# Shaping a nanobody against an HPt domain

A tyrosine on a loop stands out from the mostly helical site considered here. It belongs to the target, a histidine-containing phosphotransfer (HPt) domain-containing protein from Thiohalophilus. The binder is a nanobody (VHH), with three variable loops, CDR1 to CDR3, on a supporting framework. All structures and binding effects here are inferred by computation, not observed in experiments.

Target sequence: MAENSSSTDNRALLDKDQALEQAGGSESLARELFGMLLDDLPVLRQQLQQAIADDRADAMWDHAHKLYGSTVYCGVPALREAARAMEECIKQQNKAELTACFAQLAAEIERLLEQGPQLTEQLRRDE

Starting nanobody: QVQLQESGGGLVQAGGSLRLSCAASGNTLSRSAVGWYRQAPGKEREFVAAILRSDNIFYADSVKGRFTISRDNAKNTVYLQMNSLKPEDTAVYYCASYLNDYWGQGTQVTVSS

Modelled complex:
């Protein structure tokens, strides 16, 4: 039975309060930053995946760092943590761990992309 | 790896103007979304203005009509023109690229009454 509280579940897919705070309380800015993230993620994922396949350490870092930066201001703590972890995997230069780190990051990207429209609506003030 | 450099701060009397610059090395700002934030002593960092890749521009209510953000792609620089400055605008101003989690050392703006 899945527990209601574990340390891995304290990272929300979208944290609306954080997204609005980073956007100065502007819903429209928060939505535009989130939309920009959704637009960038497929390309960033592919670029990182290709860099790993090519075993290009400099390209891996550049793409992972860019991906991490794109998550910082959007209130997406789960994806941000996966991106930070991916950066650490690359810094440690442990090839066996790169595949596992990338799989976790890709899973978080897919979760966000699948829920993108619903999450975008959460950034509207309907109340 | 990427370094953002803020400049243009200083001491100015209320009603005066300053232009801040945000220049990047090792990365281009021409296809970036850039924001300005500020932090006064003893207060939390607050949003000031942003310019997105679409050139859509956003301002905090407290600066709207007085501040103008712009981008010069040839110089790889984002500017914040600050007019009609008030003592409440006194703060350290930071630029941030929404592609990187990086803050420079900031530039001090002090507005005397």
């Amino acid at each position: 039975m899945a527990e209601n509280s574990s340390s891995t579940d304290n990272r929300a897919l979208l944290d609306k309060d954080q997204a609005l705070e980073q956007a100065g309380g502007s819903e429209s800015l928060a939505r535009e930053l989130f939309g920009m993230l959704l637009d960038d993620l497929p390309v960033l994922r592919q670029q990182l995946q290709q860099a790993i396949a090519d075993d290009r350490a400099d390209a891996m870092w550049d793409h992972a760092h860019k991906l991490y930066g794109s998550t910082v201001y959007c209130g997406v703590p789960a994806l941000r943590e996966a991106a930070r972890a991916m950066e650490e995997c690359i810094k440690q230069q442990n090839k066996a761990e790169l595949t596992a780190c990338f799989a976790q990051l890709a899973a978080e990207i897919e979760r966000l992309l699948e829920q993108g429209p619903q999450l975008t609506e959460q950034l509207r003030r309907d109340e | 790896q990427v370094q953002l450099q803020e400049s243009g701060g200083g001491l100015v009397q209320a009603g005066g103007s300053l232009r801040l610059s945000c220049a990047a090395s090792g990365n281009t700002l021409s296809r970036s979304a850039v924001g300005w934030y500020r932090q006064a002593p003893g207060k939390e960092r607050e949003f000031v203005a942003a310019i997105l890749r679409s050139d859509n521009i956003f301002y905090a209510d407290s600066v709207k009509g007085r501040f103008t953000i712009s981008r010069d792609n040839a110089k790889n620089t984002v500017y914040l023109q600050m007019n009609s400055l008030k003592p409440e605008d006194t703060a350290v101003y930071y630029c941030a690229s929404y592609l990187n989690d990086y803050w420079g050392q900031g530039t001090q703006v002090t507005v005397s009454s």

Numbering runs sequentially along each chain, without an antibody scheme. At the outset, the nanobody's Y98 and W103 rest against that tyrosine, target Y73. Its F47, L52 and F58 surround target L29, while N56 hydrogen-bonds to target E32 and R53 forms a salt bridge with target D40.

Every swap is in the nanobody. Each variant is built on and compared with the running best, initially the starting design.

## Variant 1

Is the A96I variant predicted to be a stronger binder? Yes, stronger.

In CDR3, alanine only grazes target Y73, whereas isoleucine lies against it. Nanobody Y37 also gains contact with Y73, W103 hydrogen-bonds to it, and Y102 meets target H65. The larger hydrophobic side chain probably fills space beside the ring. This becomes the running best.

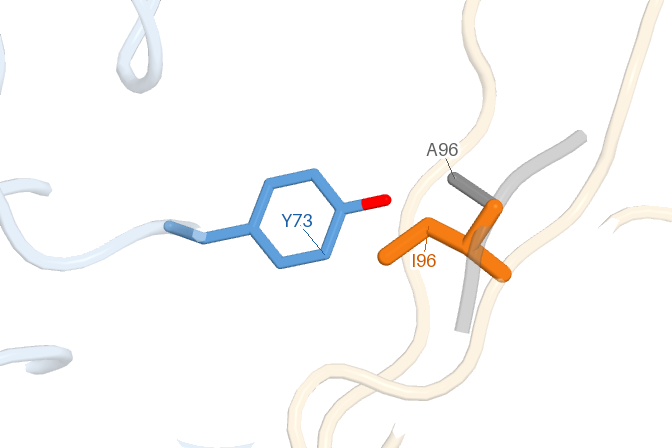
A96I beside target Y73, with the old side chain gray, the new one orange and target residues blue. The close-ups each come from a single predicted structure, whose polar contacts are dashed; the text counts only contacts that most of the models share.

## Variant 2

Is the pair F58Y and D101G expected to be harmful or helpful? Helpful, apparently.

In CDR2, tyrosine keeps phenylalanine's contacts with target S28 and L29 and adds a hydrogen bond to E32. In CDR3, glycine gives up aspartate's contacts with target Y68 and V72, only brushing H65 and G69. Nanobody Y102 and W103 lose their holds on H65 and Y73. The new bond is a plausible benefit, though the swaps' effects cannot be separated. Both are carried forward.

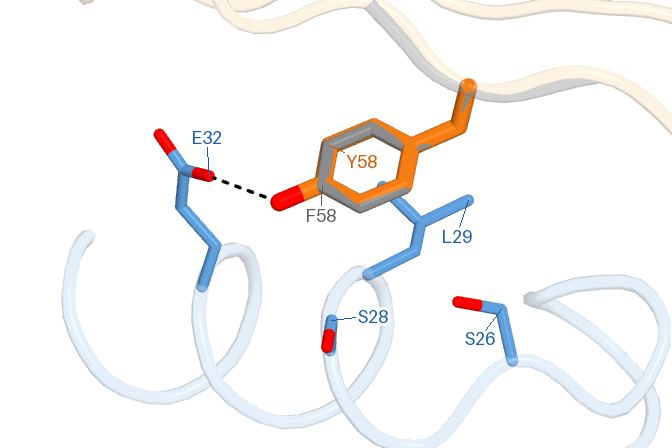
F58Y with target S26, S28, L29 and E32.

## Variant 3

Do A33L and G101S weaken predicted binding? Yes, they do.

Leucine in CDR1 touches target M36, as alanine does. Serine hydrogen-bonds to target H65 and nanobody W103 regains Y73, but nanobody L99 loses M36. Leucine may crowd that neighborhood, though the contacts leave the cause open. Neither swap is kept.

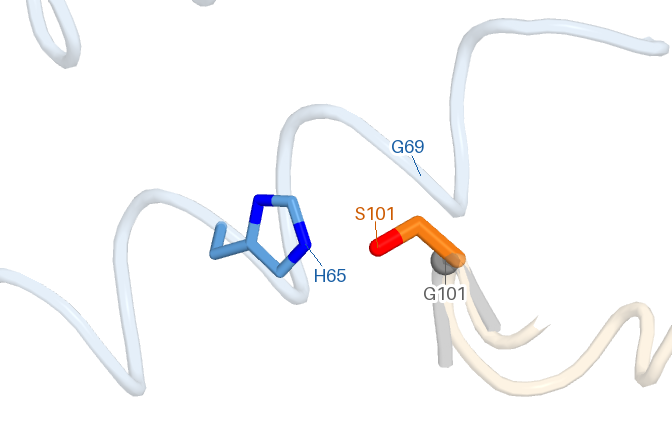
G101S with target H65 and G69.

## Variant 4

If A50G and N56L were made, would you expect a stronger or weaker binder? Weaker, the prediction says.

Both sit in CDR2. Glycine removes alanine's contact with target L29, and leucine cannot reproduce asparagine's hydrogen bond to target E32. Nanobody S54 and Y58 lose their bonds to E32 too, suggesting that these polar groups support one another. The pair is dropped.

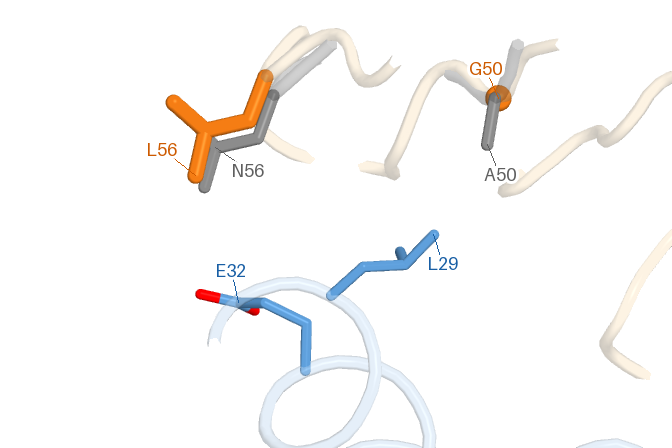
N56L and A50G with target L29 and E32.

## Variant 5

Is the Y58M, Y98L and G101K variant a stronger predicted binder? No, it is far weaker.

The complex cannot be modelled reliably, so the new contacts are unknown. Removing the rings that meet target L29 and E32 (Y58) and target L33 and Y73 (Y98) may undermine both patches, and lysine adds bulk and charge. None is kept.

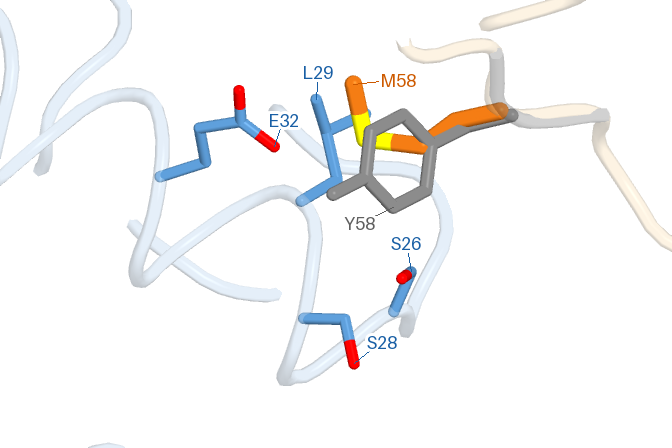
Y58M, laid onto the earlier design's pose, with target S26, S28, L29 and E32.

## Variant 6

Is N100T harmful or helpful to predicted binding? Neither, apparently.

This CDR3 position trades a faint touch on target K66 for one on G69. Nanobody L99 loses target M36 but gains K66, and Y102 meets H65. These small changes seem to balance, and the running best stands.

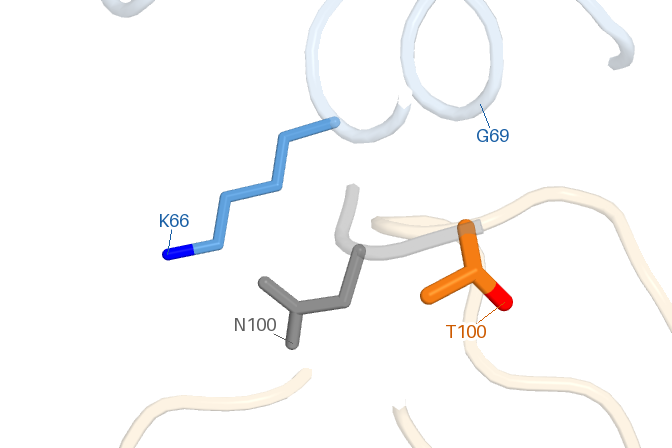
N100T with target K66 and G69.

## Variant 7

Do A33V, L52S and I96H make this a weaker binder in the model? Yes, far weaker.

Valine adds target L33 to its M36 contact, histidine still meets Y73, and nanobody L99 gains a backbone hydrogen bond to S70. But L52 in CDR2 spans target L29, E32, L33 and M36, whereas serine merely skims E32. The R53 salt bridge and the S54 and N56 bonds to E32 vanish, perhaps because leucine seats the loop. All three are discarded.

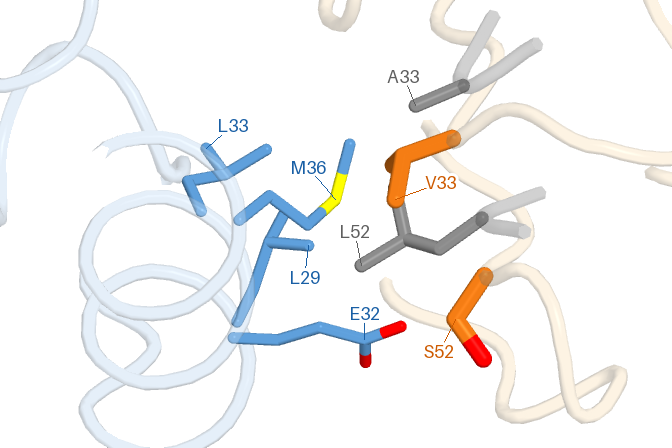
A33V and L52S with target L29, E32, L33 and M36.

## Variant 8

With I96A and Y98L, would you expect a stronger or weaker binder? The prediction is weaker.

Alanine loses isoleucine's contact with target Y73, undoing the first swap. Leucine still reaches target L33 and Y73, and nanobody W103 returns to Y73. Two smaller side chains probably enclose the ring less well. I96 and Y98 stay.

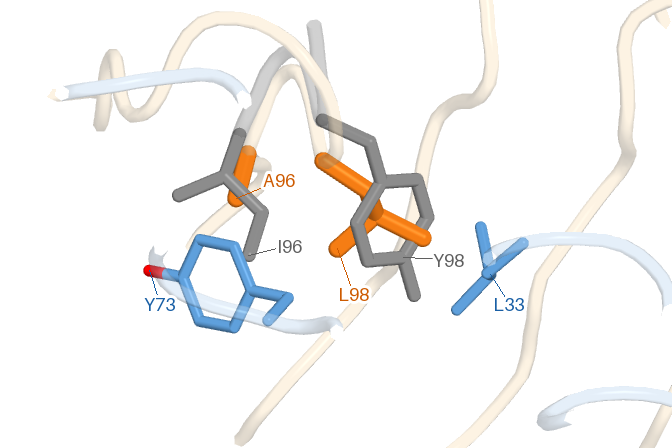
Y98L and I96A with target L33 and Y73.

## Variant 9

Is the L52N and Y98E variant modelled as a stronger binder? No, as a much weaker one.

No dependable arrangement of the complex emerges. Both original residues cover target L33 and its neighbors, and an amide and a charged carboxylate are likely poor substitutes on that hydrophobic surface. The running best is unchanged.

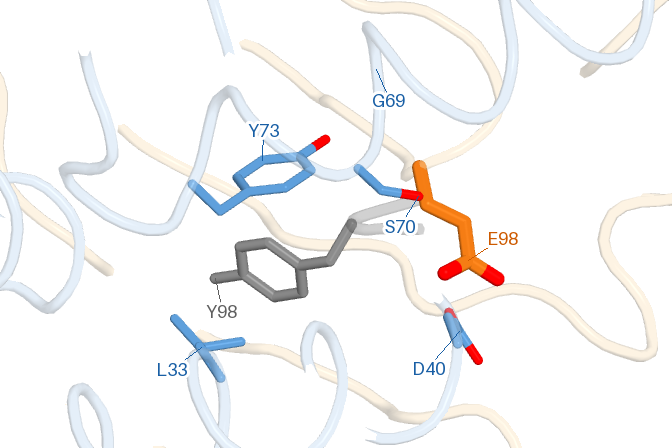
Y98E with target L33, D40, G69, S70 and Y73.

## Variant 10

Are A50I, L52F and L99T together predicted to be harmful or helpful? Very harmful, apparently.

Isoleucine and phenylalanine reach the same target residues as their predecessors, including L29, yet nanobody S54 loses its bond to E32. In CDR3, threonine loosens leucine's contacts with target M36 and S70. The added bulk may unsettle CDR2, but no swap is isolated. The set is dropped.

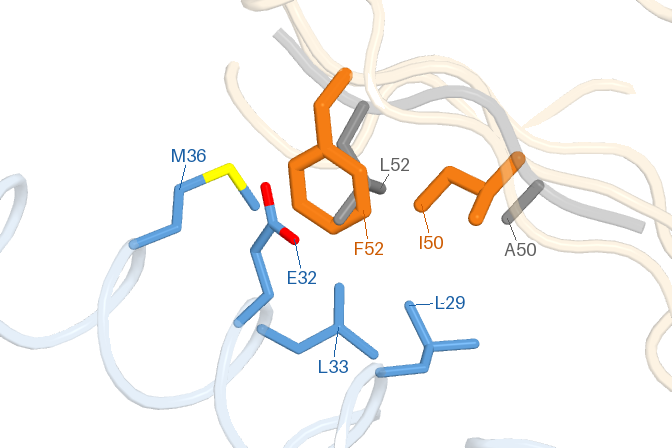
L52F and A50I with target L29, E32, L33 and M36.

## Variant 11

Do S54Y, Y98I and N100S lower the expected binding strength? Yes, sharply.

Tyrosine at 54 in CDR2 forfeits serine's hydrogen bond to target E32. Isoleucine retains target L33 and Y73, and position 100 stays peripheral. The nanobody shifts and its A50 leaves target L29, suggesting a disturbed overall fit. None is carried forward.

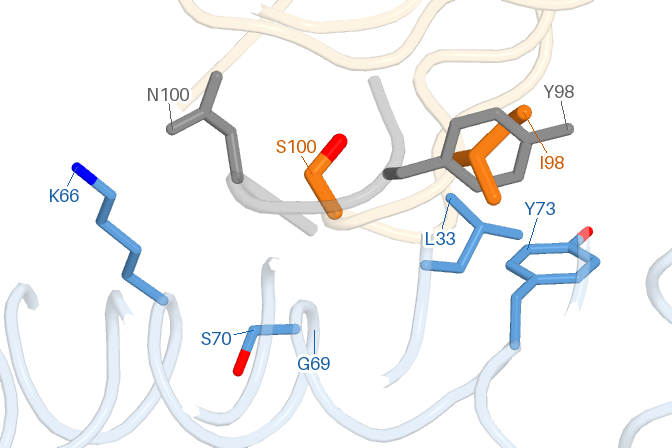
Y98I and N100S with target L33, K66, G69, S70 and Y73.

## Variant 12

If R53Y and Y98N were made, would the predicted binding be stronger or weaker? Much weaker.

In CDR2, tyrosine still touches target M36 but lacks arginine's charge for pairing with D40. Asparagine replaces the ring's contacts with target L33 and Y73 with a backbone hydrogen bond to Y73. The binder moves, its A50 and L99 leaving target L29 and M36. Two anchors seem to be lost, and the pair is discarded.

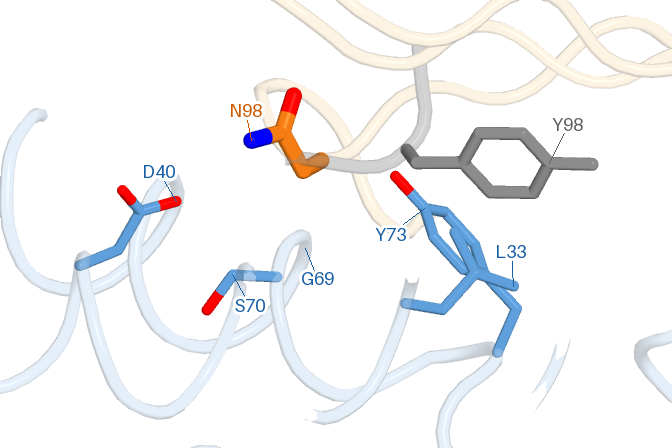
Y98N with target L33, D40, G69, S70 and Y73.

## Variant 13

Is the S97E, L99A and N100T variant expected to be a stronger binder? Yes, it is.

All lie in CDR3. Position 97 has no lasting target contact before or after. Alanine relaxes leucine's contacts with target M36 and S70, while threonine settles against K66. N100T alone makes little difference, so the gain seems to need one or both companions, although the contacts do not show why. All three join the running best.

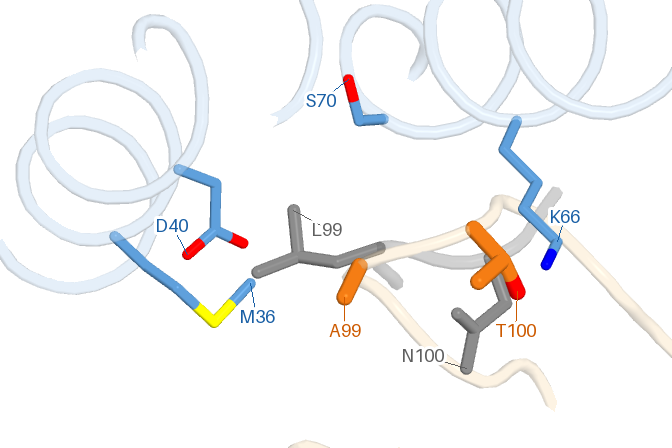
L99A and N100T with target M36, D40, K66 and S70.

## Variant 14

Are Y98I and T100I harmful or helpful in the prediction? Markedly harmful, apparently.

Position 98 still meets target L33 and Y73, and position 100 still meets K66. Nanobody A50 loses target L29, as in the earlier variant containing Y98I. That loss hardly explains so large a drop, but a branched side chain may fit less well than a flat ring. Neither is kept.

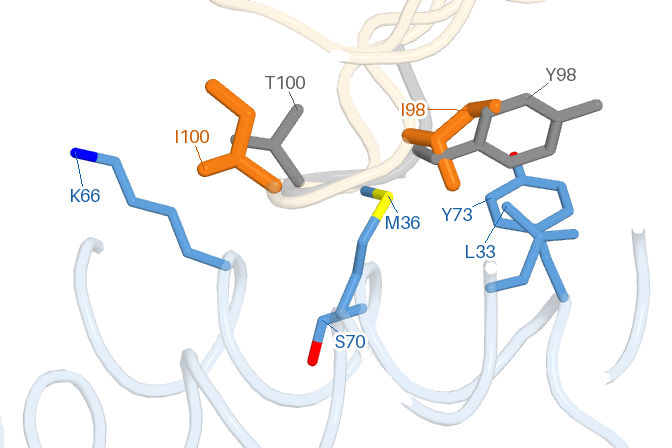
Y98I and T100I with target L33, M36, K66, S70 and Y73.

## Variant 15

Do A33V, I96G and G101I make a weaker predicted binder? Yes, by a wide margin.

Valine keeps target M36, and I101 gains H65 and Y68. Glycine at 96 abandons target Y73, however, and nanobody A50 loses L29. Nanobody E44 moves away from the like-charged target E21, without rescuing the variant. Emptying the space beside Y73 is a likely cost. The running best stands.

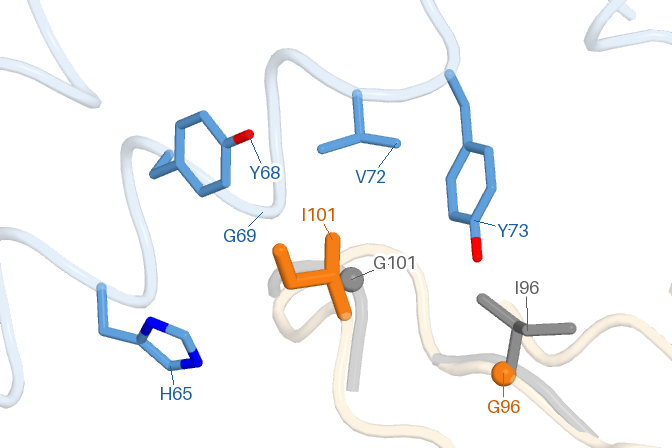
G101I and I96G, with the old binder laid onto the new pose, near target H65, Y68, G69, V72 and Y73.

## Variant 16

If A99Y were made, would you expect a stronger or weaker binder? Weaker, as computed.

Alanine only skims target M36, D40, K66 and S70, while tyrosine presses against D40, L44 and K66. The added contact does not explain the decline, though a bulky ring may hinder water's access to those charged residues. A99 stays.

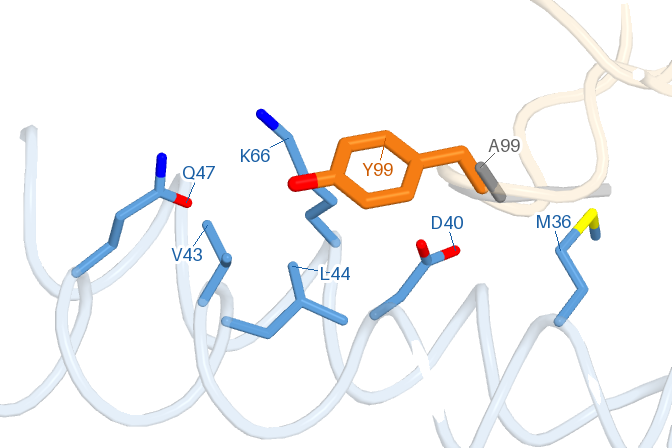
A99Y with target M36, D40, V43, L44, Q47 and K66.

## Variant 17

Is the S54G, Y58Q and Y102D variant predicted to bind more strongly? No, far more weakly.

Glycine and glutamine each lose a hydrogen bond to target E32, and glutamine also loses S28 while retaining L29. Position 102 in CDR3 remains marginal, near target H65. Stripping partners from E32 is the likeliest cause. The swaps are dropped.

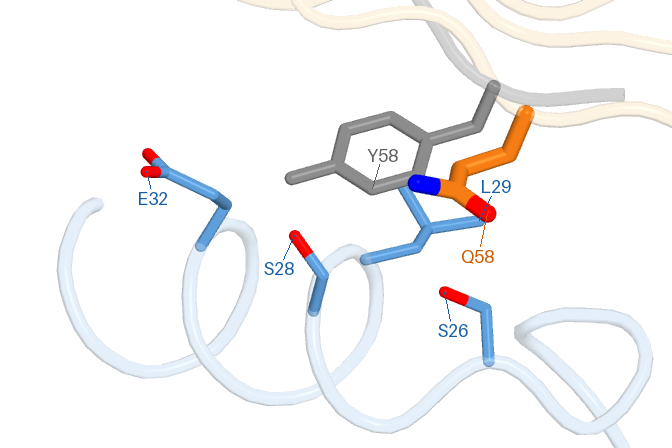
Y58Q with target S26, S28, L29 and E32.

## Variant 18

Is Y58L expected to be harmful or helpful? Severely harmful, apparently.

Leucine keeps target L29 and trades S28 for S26, but cannot hydrogen-bond to E32. Nanobody S54 and N56 lose E32 as well, although W103 gains Y73. This lone swap suggests that tyrosine helps hold the whole polar cluster in place. Y58 stays.

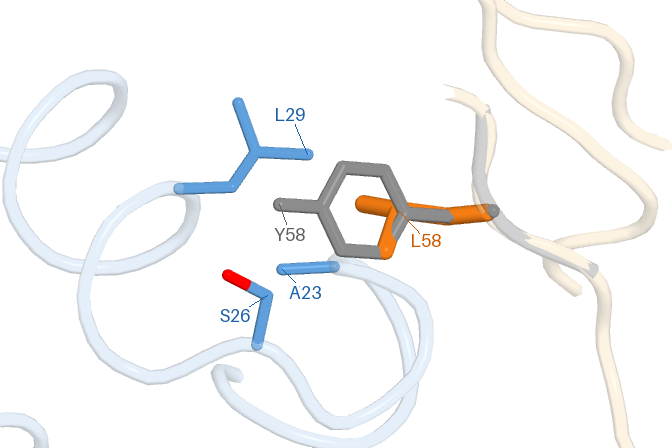
Y58L, with the old binder laid onto the new pose, near target A23, S26 and L29.

## Variant 19

Do R53H, S54R and N56H weaken the modelled binding? Yes, greatly.

H56 preserves the hydrogen bond to target E32, but R54 loses serine's bond and finds no steady partner. H53, shorter than arginine and mostly neutral, loses target M36 and D40. A positive charge seems useful only where it can reach an acid. None is kept.

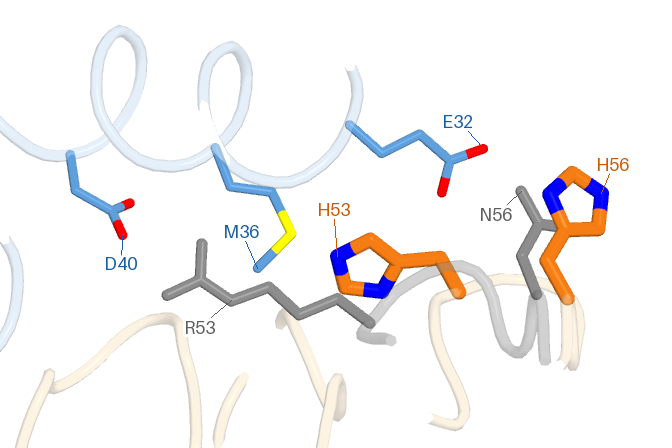
R53H and N56H with target E32, M36 and D40.

## What this target wants

The best design is variant 13, carrying F58Y, A96I, S97E, L99A, N100T and D101G. It is predicted to bind far better than the start, with a confidently modelled interface.

Final nanobody: QVQLQESGGGLVQAGGSLRLSCAASGNTLSRSAVGWYRQAPGKEREFVAAILRSDNIYYADSVKGRFTISRDNAKNTVYLQMNSLKPEDTAVYYCIEYATGYWGQGTQVTVSS

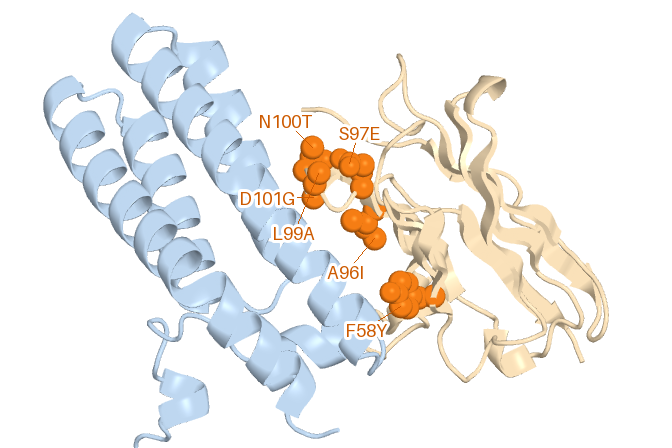
The final complex, with the target pale blue, the binder pale orange and side chains that differ from the start as orange spheres.

The predictions favor enclosing target Y73 with hydrophobic and aromatic side chains: nanobody I96, Y98 and framework Y37. Around target L29, L33 and M36, they favor leucine at 52, framework F47 and small alanines at 33 and 50. Target E32 is best served by hydrogen bonds from S54, N56 and Y58, and target D40 by the long, positive R53. Near target K66, the favored CDR3 is compact, with A99, T100 and G101.

The evidence is most direct for isoleucine at 96, for tyrosine over leucine at 58 and against tyrosine at 99, each tested alone. Combined swaps also caution against replacing Y98, putting polar residues at 52, enlarging 33 or removing the partners of target E32 and D40. Extra bulk and extra contacts do not reliably improve predicted binding.